The target was a HEPN domain-containing protein from Spirosomataceae, possibly one domain of a longer chain: MEDQSENYKEEEIAYRVVRAAETLREAKALIAIEGWNGSANRLYYAAYYMVVALMIREGIKISSHDGAKHMLGLHFVETGRLDVRYSKIYGHLFNARQSGDYGTFIQYTPERILPLLEETEEFIAAIEQLLTN

The starting binder was an 88-residue minibinder: QLREEVAREVADAIAEDPEAGAKALLEAAERISPELGERMKKYIDRAVERLSPEQAGIALGVQVANELAAGEPDDLQRFKELFRELLQ

Computed backbone of the complex, before any changes:
Amino acid sequence: MEDQSENYKEEEIAYRVVRAAETLREAKALIAIEGWNGSANRLYYAAYYMVVALMIREGIKISSHDGAKHMLGLHFVETGRLDVRYSKIYGHLFNARQSGDYGTFIQYTPERILPLLEETEEFIAAIEQLLTN
Amino acid sequence: QLREEVAREVADAIAEDPEAGAKALLEAAERISPELGERMKKYIDRAVERLSPEQAGIALGVQVANELAAGEPDDLQRFKELFRELLQ
């Protein structure tokens, strides 16, 4: 798979970036109707798609959400390529995904979601900056 | 995946014809359960008040698909069939 043309790789990266933007729009629309728990889930997936795009660019294989989180830490945070603040943001989002996907009951409020939205946008921007280098 | 398919169909229907789409959404939700219908009515009212038809479709589609996925195993498929029938 990684032996495909650079054009194919760039197309896969671009697709994930588009998916991230679409997913962020979903989160914002849910926030507008006070769908707090659903928005938390969508915020995680928006960030996750950016991480997947980054891993594709770097040739790093991931096959799970845990793997994505681990590889982000190992290859970007521990090496100084990504500030540790962004690892903490991703950790917050990762926990939000587990609650939604596994049916674990956590009640999200606007006081928790609105800061998380801001953090998610910062995270996405940081990954976009890495992708342009 | 069936969850994503339901969300997209609701979003498209509401964006194309907000009144017919919202009516079909509410009625299909009510047929799944009265409780789902009551919750979706609140979300619909908010979406109509606060969002464009396109944004409303996105929010309501994702919300109802999530509610259905958390319910009974066949709820997503039952809703999809009901929603399509009601739009005809």

The site centred on a target helix carrying Arg25, Glu26, Ala29, Leu30, Ala32 and Ile33, followed by Glu34 and Gly35 in a loop. It offered a small nonpolar patch with charged residues at either end. The binder faced it with its third and fourth helices and the loop between them. All structures and binding changes described here were computed, and none was confirmed by measurement. Each mutant was compared with the baseline, the best design up to that point.

The R50Q mutant's predicted grip on the target was far looser than before. Arg50, in the binder's third helix, had hydrogen-bonded to the backbone of target Ala32 and formed a salt bridge with Glu34. Glutamine kept the hydrogen bond but has no charge, so losing the salt bridge was the likely cost.

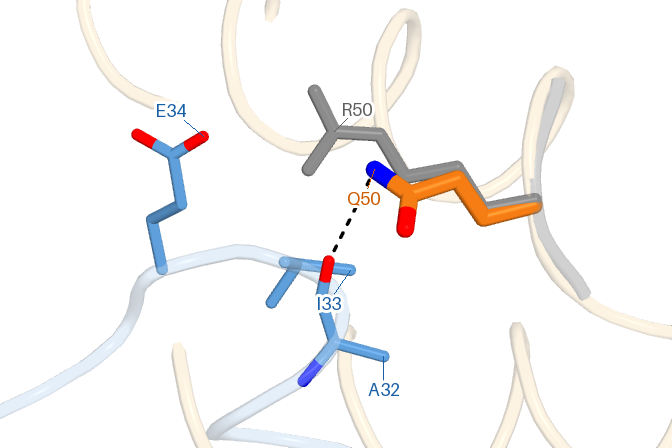
R50Q beside target Ala32, Ile33 and Glu34, with the old side chain gray, the new one orange and the target's residues blue. The close-ups each come from a single predicted structure, whose polar contacts are dashed; the description keeps to bonds found in a majority of the models.

With I58N, the result was a looser predicted binder than the baseline. Ile58, in the fourth helix, had rested against target Glu26, whereas the smaller, polar asparagine found no stable contact. Binder Leu51 also lost target Ala32, and binder Ala59 lost Ile33, suggesting that the isoleucine helped seat its neighbours.

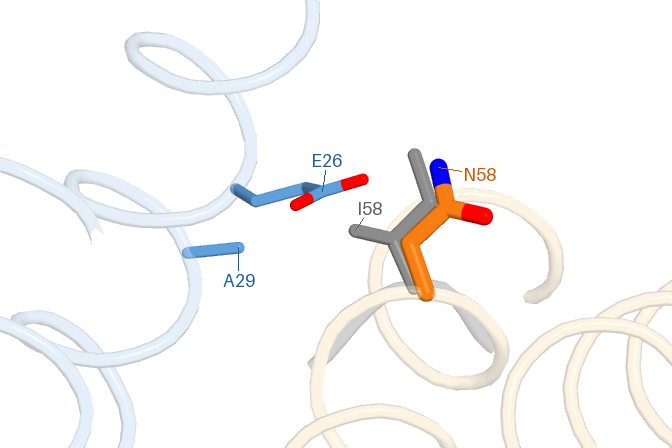
I58N with target Glu26 and Ala29.

L60F came out far behind the baseline in the prediction. Leucine and phenylalanine at this fourth-helix position both only grazed target Ile33, so the contacts did not explain the loss. The ring may have disturbed the binder's own packing.

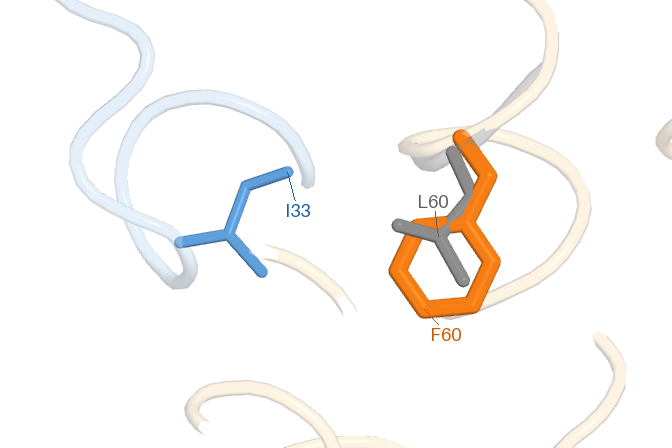
L60F with target Ile33.

The A59L mutant's computed hold was much weaker than before. Ala59, in the fourth helix, had nestled against target Ala29 and Ile33, and with leucine the binder could not be placed reliably. Where helices approach closely, there may be room for little more than a methyl group.

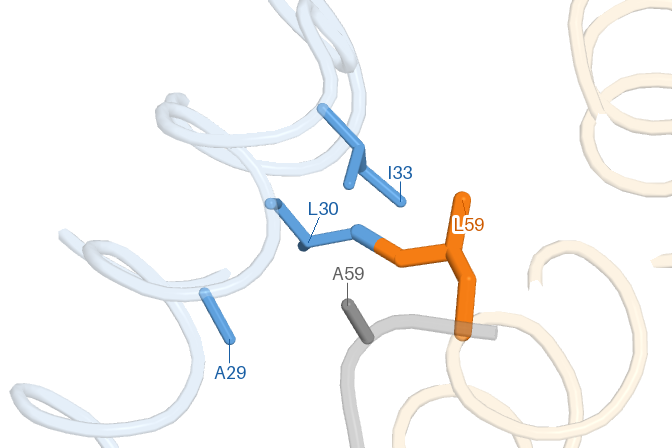
A59L with target Ala29, Leu30 and Ile33.

Q55D gave a tighter predicted binder than the baseline. Gln55, early in the fourth helix, had only brushed target Ala29, but aspartate formed a salt bridge with Arg25. Binder Glu54 also paired with Arg25 and Leu51 gained contact with target Ala29, although Val62 lost target Glu26. Placing negative charge opposite the arginine probably drove the gain. This mutant became the baseline, carrying Asp55 forward.

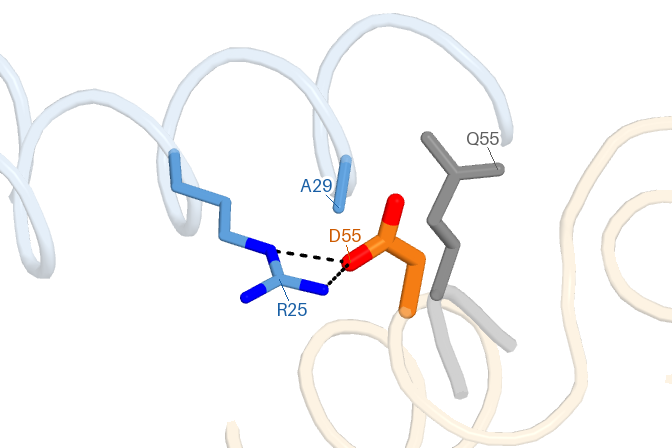
Q55D with target Arg25 and Ala29.

A47M was predicted to fall far behind the new baseline. Ala47, in the third helix, had lain just within reach of target Ile33, and the methionine mutant had no dependable bound arrangement. A residue that makes little contact may still matter by leaving space.

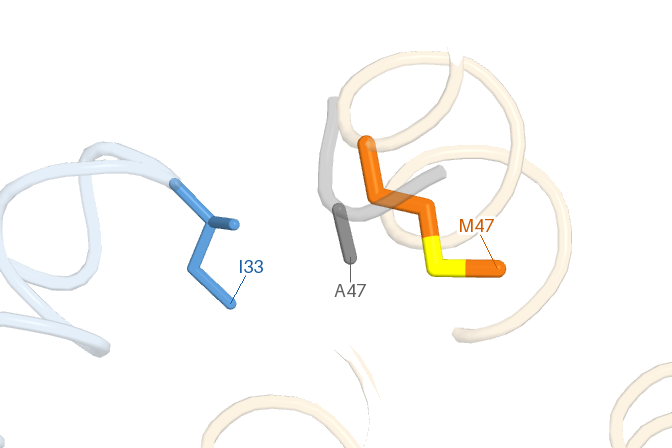
A47M with target Ile33.

The A70E mutant's modelled grip was about as tight as before. Neither alanine nor glutamate at this fourth-helix position engaged the target consistently, so the added charge apparently had no partner. The substitution was not kept.

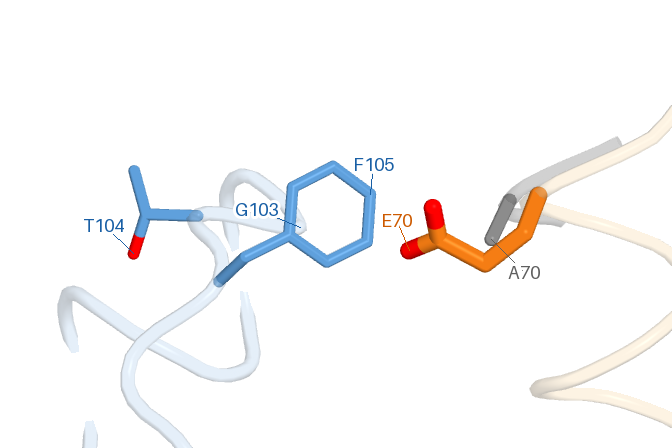
A70E with target Gly103, Thr104 and Phe105.

For Q63N, the prediction was looser binding than the baseline's. Gln63, in the fourth helix, had lightly touched target Leu30, Ile33 and Gly35. Asparagine, one methylene shorter, still skimmed Leu30 and Ile33 but missed Gly35. Such faint contacts offered little explanation.

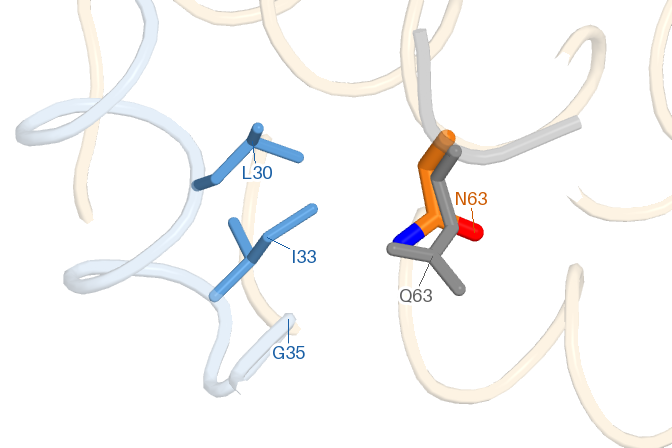
Q63N with target Leu30, Ile33 and Gly35.

L51D landed far behind the baseline in predicted binding. Leu51, in the loop between the two helices, had covered target Ala29 and Ala32, and with aspartate no trustworthy complex emerged. Alanine methyl groups cannot compensate a carboxylate for the water it sheds, which probably made this a poor place for charge.

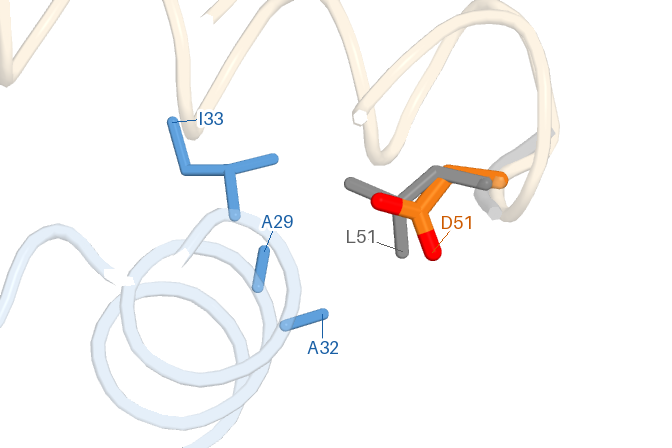
L51D, laid onto the earlier design's pose, with target Ala29, Ala32 and Ile33.

The L51M mutant's hold was also computed to be far looser than the baseline's. Methionine lay against target Ala29 and Ala32 just as leucine had, so the contacts did not account for the drop. Being nonpolar was apparently insufficient, and leucine's branched, less flexible shape may have mattered.

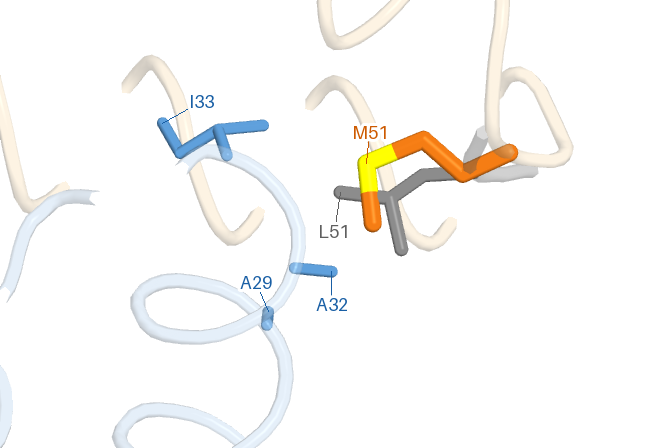
L51M with target Ala29, Ala32 and Ile33.

R46Q produced a weaker predicted binder than the baseline. Arg46, in the third helix, had lain across target Ile33 and Glu34, hydrogen-bonding to the Ile33 backbone and forming a salt bridge with Glu34. Glutamine still leaned on Ile33 but met Glu34 only through a hydrogen bond, and the backbone bond was gone. Binder Gln63 settled against Ile33, evidently without making up the difference.

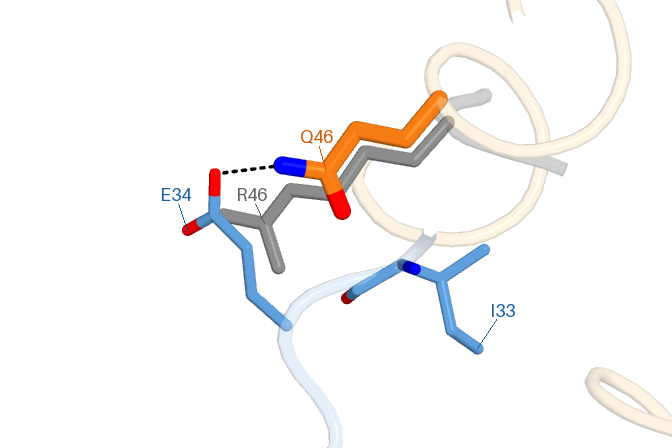
R46Q with target Ile33 and Glu34.

A47W finished far behind the baseline in the calculation. Tryptophan replaced alanine's slight contact with target Ile33 and, like methionine, left the binder without a convincing placement. Together, these mutants suggested that position 47 had no room for bulk.

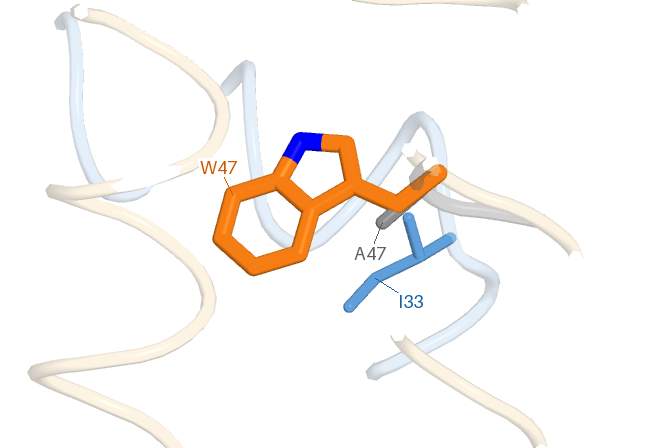
A47W with target Ile33.

The R46L mutant's expected grip was roughly unchanged. Leucine gave up arginine's salt bridge and backbone hydrogen bond but stayed snug against both target Ile33 and Glu34, while binder Gln63 again gained contact with Ile33. Since glutamine had lost the packing against Glu34, covering both residues seemed to matter more here than charge. Arg46 stayed in the baseline.

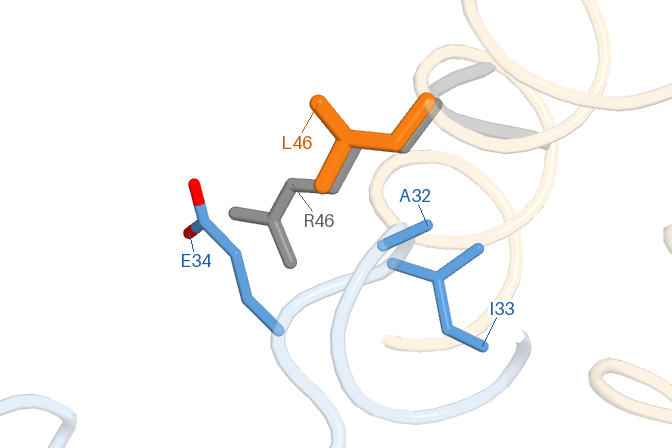
R46L with target Ala32, Ile33 and Glu34.

Q63H was predicted to bind about as tightly as the baseline. Histidine grazed only target Leu30, giving up glutamine's light contacts with Ile33 and Gly35. Losing Gly35 was therefore unlikely to explain the asparagine result on its own. Gln63 was retained.

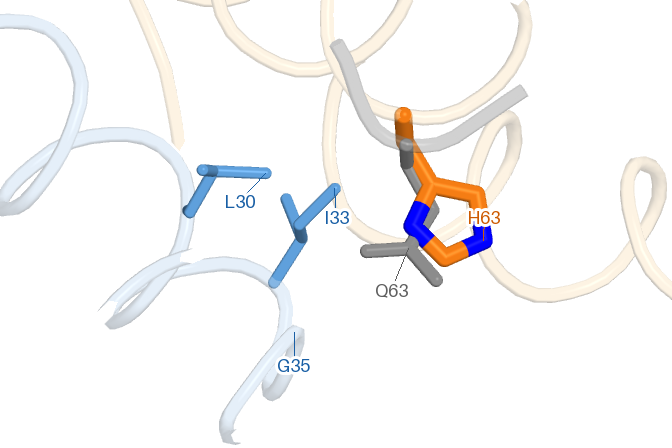
Q63H with target Leu30, Ile33 and Gly35.

L51Y ranked far behind the baseline in predicted binding. Where leucine had fitted over target Ala29 and Ala32, tyrosine left the binder's position uncertain. With charged, flexible and aromatic replacements all faring poorly, the spot appeared to select for shape as well as nonpolar character.

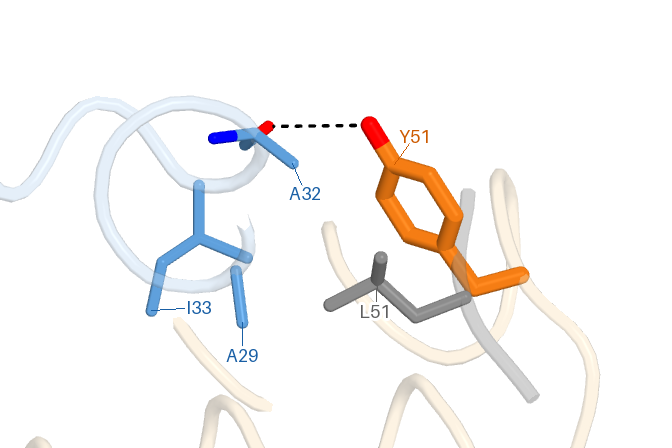
L51Y with target Ala29, Ala32 and Ile33.

The R50Y mutant's modelled hold was looser than the baseline's. Tyrosine only skimmed target Ala32, losing arginine's backbone hydrogen bond and its salt bridge with Glu34. Binder Arg46 switched its backbone bond from Ile33 to Ala32, and Gln63 moved against Ile33. Both replacements at position 50 had removed the salt bridge, supporting a role for positive charge there.

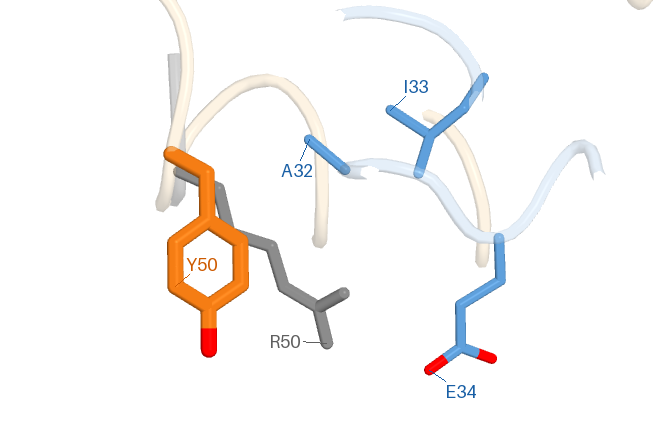
R50Y with target Ala32, Ile33 and Glu34.

V62L yielded a tighter predicted binder than the baseline. Val62, in the fourth helix, had been resting on target Leu30 alone, and the longer leucine reached Glu26 as well. Binder Gln63 gained contact with Ile33, while Glu54 lost its salt bridge with Arg25. Broader packing probably outweighed that loss, and the substitution was kept.

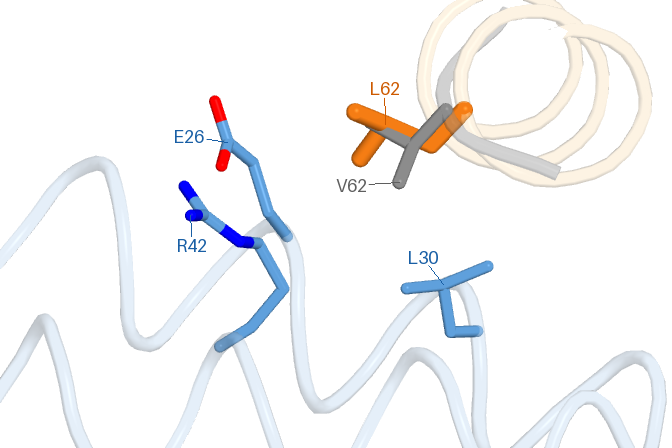
V62L with target Glu26, Leu30 and Arg42.

The best design overall combined Q55D and V62L. It was predicted to bind far better than the starting design, with a confidently modelled interface.

Its sequence was: QLREEVAREVADAIAEDPEAGAKALLEAAERISPELGERMKKYIDRAVERLSPEDAGIALGLQVANELAAGEPDDLQRFKELFRELLQ

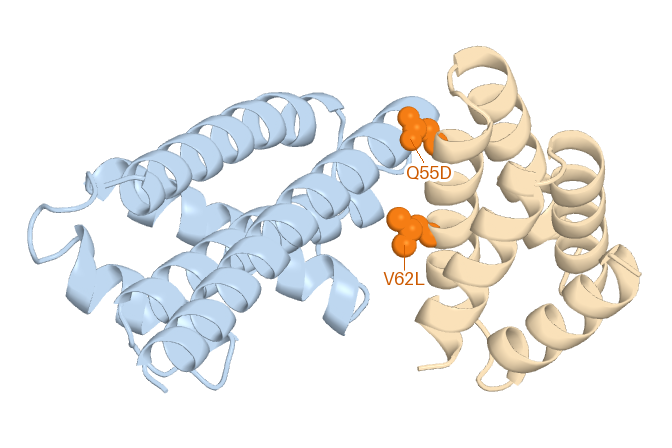
The final complex, with the target pale blue, the binder pale orange and the side chains that differ from the start shown as orange spheres.

The predictions favored a closely fitted nonpolar centre with complementary charges at its ends. In the centre, binder Leu51 covered target Ala29 and Ala32, Ile58 lay against Arg25 and Glu26, and Leu62 spanned Glu26 and Leu30. Target Ile33 was surrounded by binder Tyr43, Arg46, Ala59 and Gln63, although Tyr43 was never varied. At the ends, the models preferred aspartate at binder position 55 opposite target Arg25, and arginine at position 50 opposite Glu34. Position 46 accepted arginine or leucine, both able to lie across Ile33 and Glu34, and position 63 accepted glutamine or histidine.

The predictions argued against enlarging binder Ala47 or Ala59, replacing Leu51, putting phenylalanine at position 60, removing the charge at position 50, or using glutamine at 46 or asparagine at 58 or 63. They favored extra bulk where it reached more target surface, as at position 62, and alanine where the helices already sat close.